# Side-chain changes in a minibinder against an Enterococcus SEC-C domain-containing protein

Target sequence: MFEKKKQLNQILNPWLHSFQKSSYYQELDPLEKKFALTVVKSYADFMLVDFDRLPKRWTKKETVTTLKKMLKNYADNDDHLYAAIPCLGTFFLFLESQGDLKNSDALINGLMDVEEKVLGINYNDEHLIALEEEALAFAKEMGLTFANVEEVHDYIAFFIANMDHLDEIRADIESLRPSESKQTKKKKTKSDPNLLCPCGSGKNFKECCGRFDNVIAFPNRLNQ

Starting binder: SMEEFLEEIKREFDERGEKALEEKLEEVRREVSPISFEFILLMLYYRFPGDESFVRVVKRFLAR

A model of the two together, with the target as the first chain:
């Protein structure tokens, strides 16, 4: 135990120093900055003590259990409670940006699962994540561009609300054109079952899910 | 394909101007479901954002 705690500190201390200097840390709000190092240290300590896991072996399932324990410990301090998930998520994104962590998407999915169950925010559904990935894949196929994050959220919400009608929409469009013989190649490139699993390996996913507030709610229709 | 259809509509505007685009969009509105029409308009809006004159016409139809 003492030997592994020493190993943890040797790994974690340089990471925390680099994190504090990073743009990731600077983007945290004042309360998040106040608690960031305490939250990260607590997470790492629990992962080692409860699961015998150094950072190389941080996994989604154990992260979920650890975060639930941490949130119970913070239950009587709302500022600390609400800072925990943003701090950990931002730290995991920082580590991945430095090449020190390769599974940030899986760990962040775990954070979002806990946030949904404990804080009542309903956006960490594996089915919903797959629908969001499908919406983004369609946008890429169609060459769509978005001016800001609000437009991305509006598009995703609209696509999900209307995706059951997509075959009807395609048929309507074909009825307006002379004979159409082309087949889309979109469907045959998605055979990797890991893209359907909670690990969410898309790089755009960590930017979309890194916001932790991807919403199904359609805030405003485009009425401009 | 849907992409080619969107490009056809954009080309109508590029070649024949705003009035021709309005007439084309009214034709599409009559021939497809309301869901399909709204979807097409949003695709046009997001696909061609750099053409302000085109987007202005699309927005007028979205506002209806």
């Amino acid at each position: 135990m003492f030997e592994k705690k020493k190993q943890l500190n040797q790994i974690l201390n340089p990471w925390l120093h680099s994190f504090q200097k990073s743009s990731y840390y600077q983007e945290l709000d004042p309360l998040e900055k106040k608690f960031a190092l305490t939250v990260v240290k607590s997470y790492a300590d629990f992962m080692l003590v409860d699961f015998d896991r150094l950072p190389k072996r941080w996994t989604k399932k154990e992260t979920v259990t650890t975060l639930k324990k941490m949130l119970k410990n913070y239950a009587d301090n709302d500022d600390h409670l609400y800072a925990a998930i943003p701090c950990l998520g931002t730290f995991f994104l920082f580590l991945e940006s430095q090449g020190d962590l390769k599974n940030s998407d899986a760990l962040i999915n775990g954070l979002m699962d806990v946030e949904e169950k404990v804080l009542g925010i309903n956006y960490n559904d594996e089915h919903l994540i797959a629908l969001e990935e499908e919406a983004l894949a369609f946008a890429k196929e169609m060459g769509l561009t978005f001016a800001n994050v609000e437009e991305v959220h509006d598009y995703i919400a609209f696509f999900i609300a209307n995706m059951d009608h997509l075959d009807e929409i395609r048929a309507d469009i074909e009825s307006l054109r002379p004979s159409e013989s082309k087949q889309t190649k979109k469907k045959k490139t998605k055979s990797d079952p890991n893209l359907l699993c909670p690990c969410g390996s898309g790089k755009n996913f960590k930017e979309c899910c890194g916001r932790f507030d991807n919403v199904i709610a359609f805030p405003n229709r485009l009425n401009q | 394909s849907m992409e080619e259809f969107l490009e056809e509509i954009k080309r109508e505007f590029d070649e024949r101007g705003e009035k021709a685009l309005e007439e084309k969009l009214e034709e599409v509105r009559r021939e497809v479901s309301p869901i399909s029409f709204e979807f097409i308009l949003l695709m046009l809006y997001y696909r061609f954002p750099g053409d302000e004159s085109f987007v202005r016409v699309v927005k007028r139809f979205l506002a209806r």

All structures and outcomes described here were predicted by computation, and none was measured.

## E4D

The change E4D, in binder helix 1, left the ranking about level, and the starting design remained the incumbent. E4 had formed a salt bridge with target R177 while lying near the like charge of target E180. The shorter aspartate only grazed R177, so losing an attraction may have been offset by losing a repulsion.

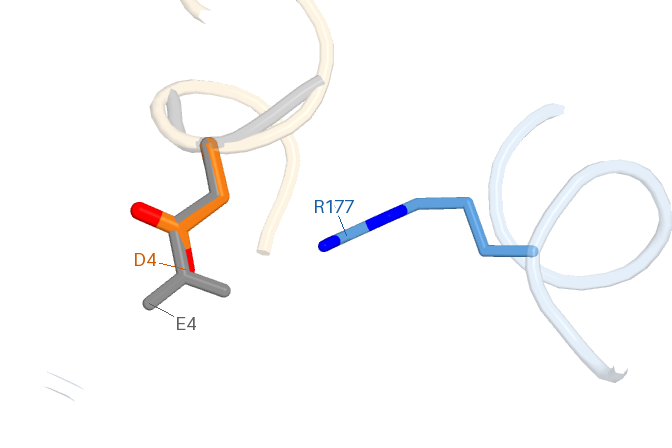
E4D beside target R177, with the old binder laid onto the new pose, the old side chain gray, the new one orange and the target blue. In every panel, a dashed line is a polar contact in that particular model; the description keeps to bonds found in a majority of the models.

## F39Y

The calculation strongly disfavored F39Y in helix 3. Both rings lay against target F138, F158, L166 and I169, so the partners at this position were unchanged. The likely cost was placing a polar hydroxyl in a hydrophobic pocket without a hydrogen bond to compensate.

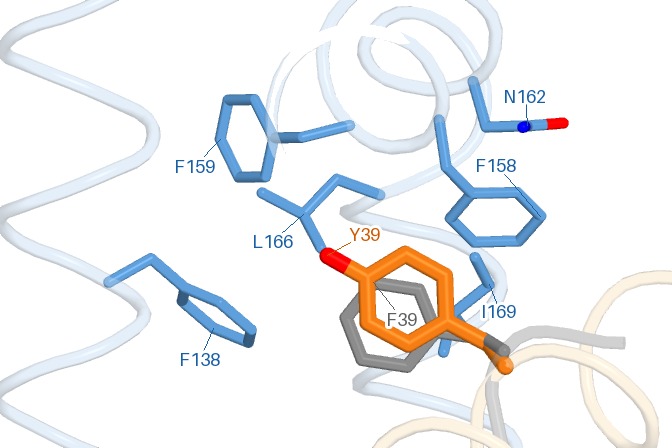
F39Y among target F138, F158, L166 and I169.

## E3L and Y45F

Together, E3L and Y45F ranked higher, and this variant became the incumbent. In helix 1, L3 kept the contact with target M142 and removed a negative charge near target E141. In helix 3, F45 gave up the tyrosine's hydrogen bond to target E151. Relief of repulsion is a plausible benefit, but neither change was tested alone.

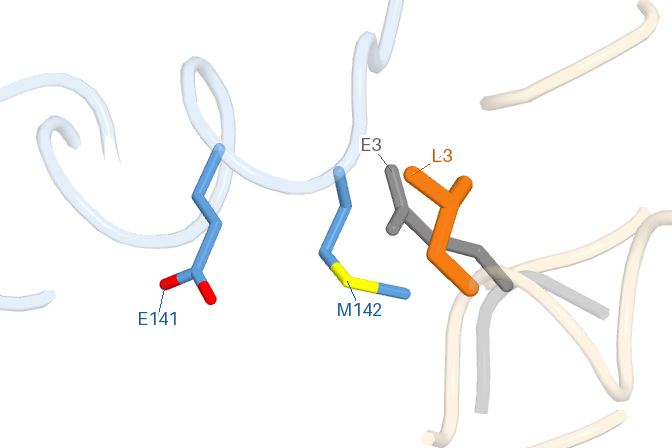
E3L beside target E141 and M142.

## E38F

E38F, in helix 3, was predicted to weaken binding. Glutamate and phenylalanine both rested against target F158, and the ring found no additional partner. Although pairing two aromatic rings can be favorable, it brought no advantage here, and the contacts did not explain the decline.

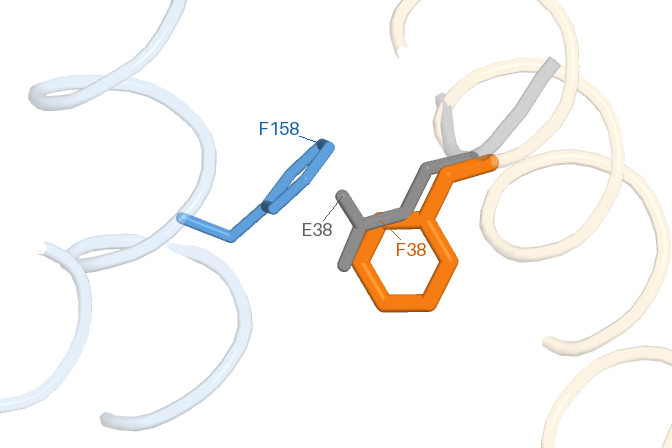
E38F beside target F158.

## F45A

The F45A variant ranked lower. F45 had only brushed target E151, and alanine made no lasting contact. Nearby, binder M43 exchanged target L144 and Y155 for F138, suggesting that the ring helped indirectly by influencing how helix 3 sat.

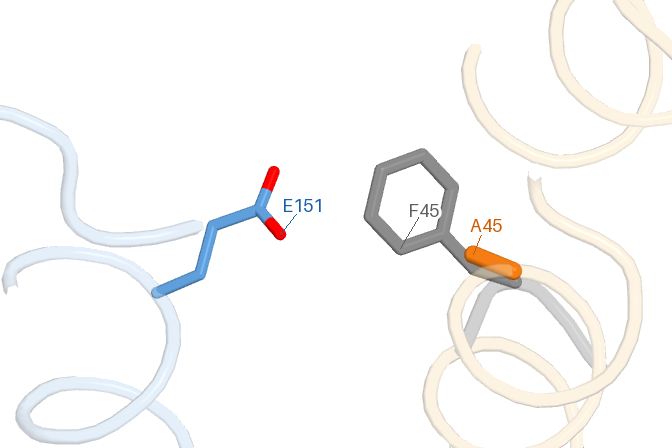
F45A near target E151.

## I35R

I35R, near the start of helix 3, was predicted to strengthen binding and was carried forward. Isoleucine had simply leaned on target H165. Arginine preserved that contact and added hydrogen bonds to target N162 and H165. Its long chain and polar tip apparently suited this polar rim of the site, even though binder S1 and M2 lost contacts with target E180 and F138, respectively.

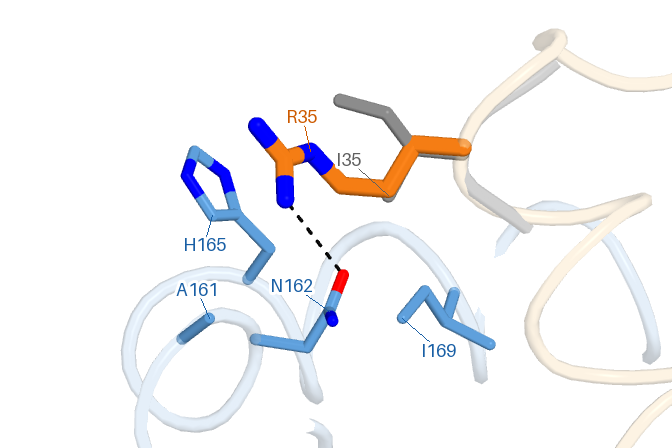
I35R with target A161, N162, H165 and I169.

## R64Q

R64Q made no appreciable difference to the ranking, and the incumbent stood. Neither residue at the binder's C terminus engaged the target consistently, which probably explains why the charge was dispensable.

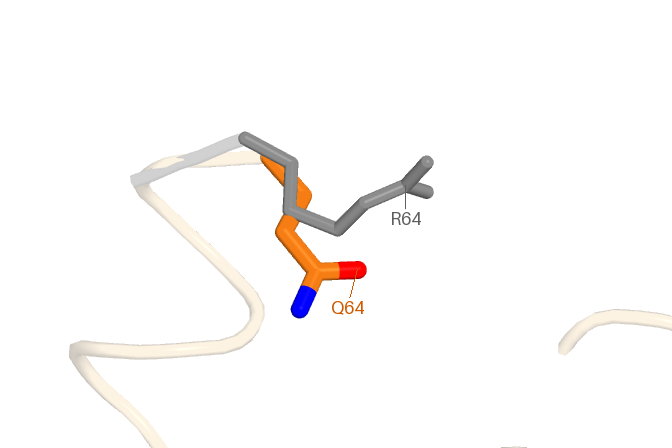
R64Q, with no target residue near enough to draw.

## E31Q and L42V

The variant combining E31Q and L42V ranked far lower. In the incumbent, E31 in helix 2 lay against target L176, and L42 in helix 3 against target F158. The variant could not be placed reliably on the target, so its contacts were unknown, and this comparison could not apportion the loss between the changes.

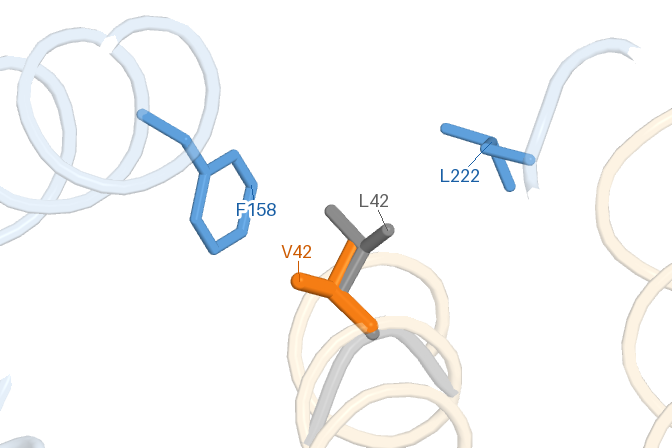
L42V near target F158 and L222, with the variant laid onto the earlier design's pose.

## R35S

R35S was disfavored by the calculation. Serine retained none of the arginine's interactions with target N162 and H165, and binder S33 lost a hydrogen bond to target D172. Polarity alone thus seemed insufficient at position 35, where the side chain probably also needed reach.

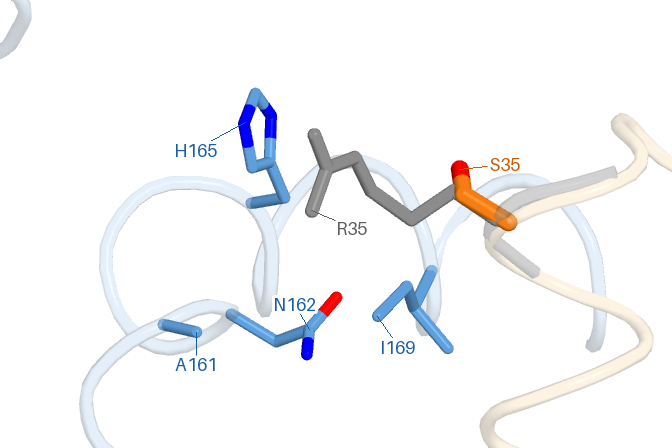
R35S with target A161, N162, H165 and I169.

## L42V

On its own, L42V was favored by the calculation and entered the incumbent. The smaller valine maintained the contact with target F158, while binder R47 gained one with target L144, perhaps because less bulk let helix 3 settle more comfortably. The earlier loss with the paired changes therefore pointed to E31Q, either by itself or in combination with valine.

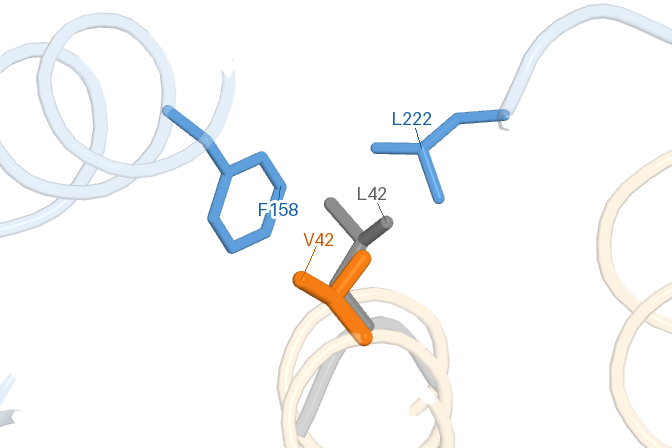
L42V near target F158 and L222.

## E4L

A large weakening of binding was predicted for E4L. In this incumbent, E4 had only a glancing contact with target R177, yet the leucine variant yielded no dependable binding arrangement. So slight a contact did not account for the result. Since aspartate had been tolerated earlier, this position may prefer an acidic or at least polar residue.

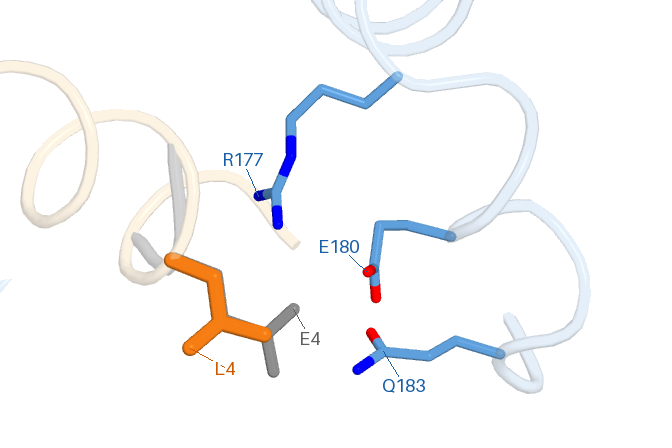
E4L near target R177, E180 and Q183, with the variant laid onto the earlier design's pose.

## Y46R

Y46R, in helix 3, ranked far below the incumbent. Tyrosine had nestled among target L144, F146, E151 and Y155, with a hydrogen bond between its backbone and that of target T145. The variant adopted a different pose, in which arginine hydrogen-bonded to target N162 and touched target F212. A charged group was probably a poor match for the largely hydrophobic original pocket.

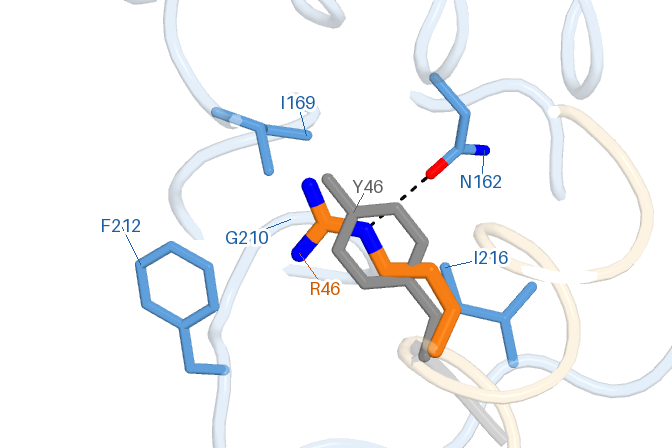
Y46R with target N162, I169 and F212, the old binder laid onto the new pose.

## Y46F

With Y46F the ranking was essentially unchanged, so tyrosine stayed. Phenylalanine kept the same pocket partners and the backbone pairing with target T145. It gained a further backbone hydrogen bond to T145, while binder R47 lost contact with target L144. The tyrosine hydroxyl appeared to contribute little.

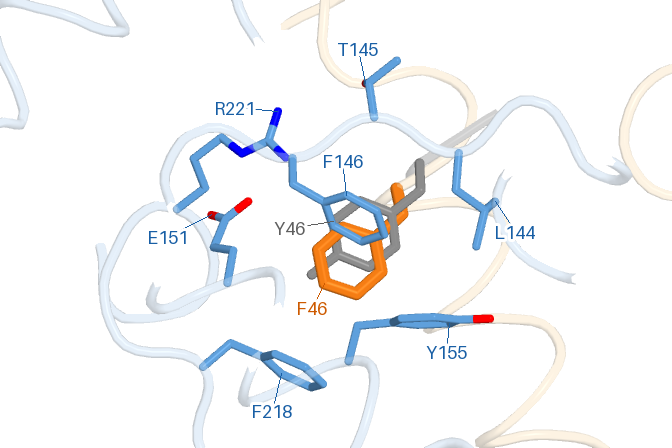
Y46F among target L144, T145, F146, E151 and Y155.

## F45L

F45L was heavily disfavored by the calculation. Leucine lacked even the ring's light touch on target E151, the pose shifted, and binder R47 parted from target L144. Taken with the alanine variant, this suggested that ring shape mattered more than hydrophobicity alone, although the direct contacts did not show why.

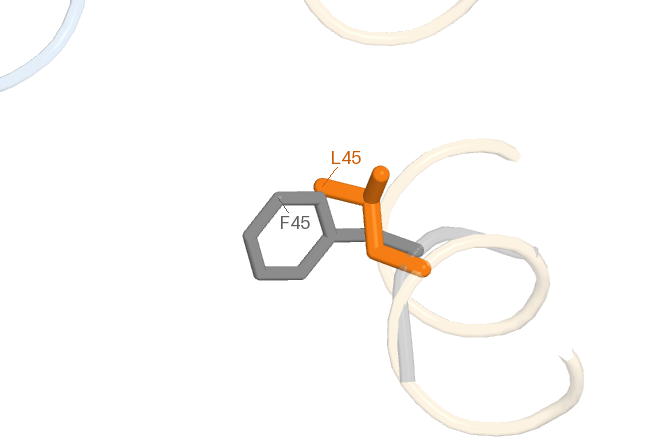
F45L, with the old binder laid onto the new pose and no target residue near enough to draw.

## F39L

The change F39L was predicted to weaken binding greatly. Leucine still met target F158, N162 and I169, but lost F138 and L166 and touched H165 instead. Binder V32, S33 and S36 also lost contacts, while M2 and R35 gained others. The pocket seemed to need both the full reach of phenylalanine, which leucine lacked, and its nonpolar tip, which tyrosine lacked.

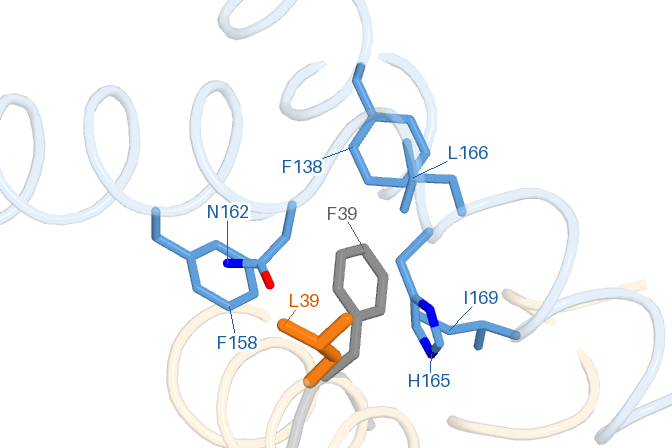
F39L among target F138, F158, N162, H165, L166 and I169.

## S36V

S36V, in helix 3, ranked lower than the incumbent. Valine stayed against target I169 and D172 but had no hydroxyl to hydrogen-bond with D172. Binder V32 and the S33 backbone also lost their hold on D172, as did binder V28 on target L176. The small serine probably helped secure the adjoining loop around this aspartate.

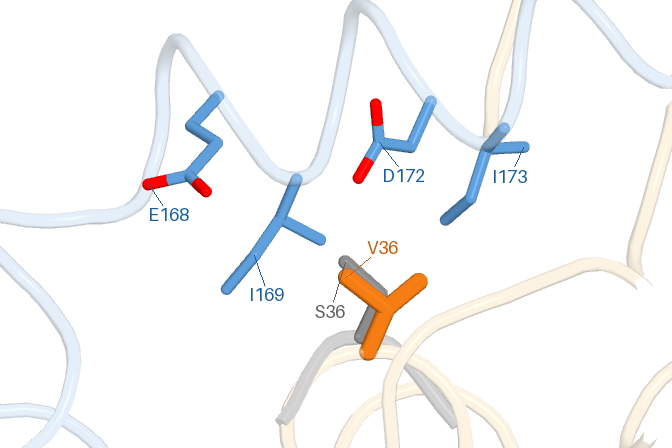
S36V with target E168, I169, D172 and I173.

## Y46L

The Y46L variant ranked about even with the incumbent and was not adopted. Leucine preserved the packing with target L144, F146 and Y155 and added to the backbone hydrogen bonding with T145, but no longer reached E151. Binder M43 and R47 lost contacts with target Y155 and L144, respectively. This pocket apparently accepted a sizable hydrophobic side chain with or without a ring.

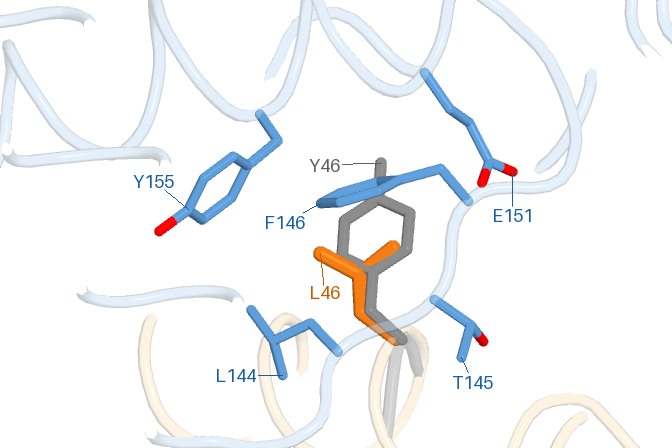
Y46L among target L144, T145, F146, E151 and Y155, with the old binder laid onto the new pose.

## The design with E3L, I35R, L42V and Y45F

The best design carried E3L, I35R, L42V and Y45F. It ranked far higher than the starting binder, and its interface was predicted with confidence.

Final binder: SMLEFLEEIKREFDERGEKALEEKLEEVRREVSPRSFEFILVMLFYRFPGDESFVRVVKRFLAR

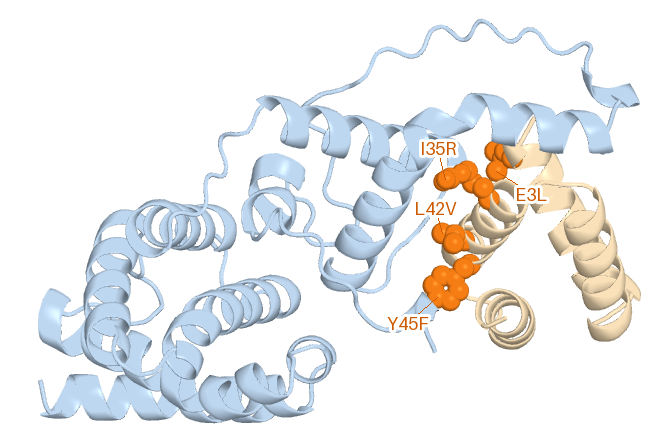
The whole final complex, with the target pale blue, the binder pale orange and side chains that differ from the start as orange spheres.

## What the predictions favored

Binder helix 3 carried most of the modelled interface, supported by helix 1 and helix 2 contacts along target M142, I173 and L176. The predictions favored phenylalanine at binder position 39, in the pocket of target F138, F158, L166 and I169, over either tyrosine or leucine. Binder position 46, facing target L144, F146 and Y155, accepted tyrosine, phenylalanine or leucine, but not arginine. Beside target F158, added hydrophobic bulk did not help: valine outranked leucine at binder position 42, and glutamate outranked phenylalanine at 38.

At the polar edge, the calculation preferred a long hydrogen-bond donor at binder position 35 for target N162 and H165, and serine at 36 for target D172. Binder L3 and F45 were favored as a pair. The predictions also argued against removing the ring at binder position 45 or placing leucine at 4, despite their sparse target contacts, and against E31Q, at least alongside V42.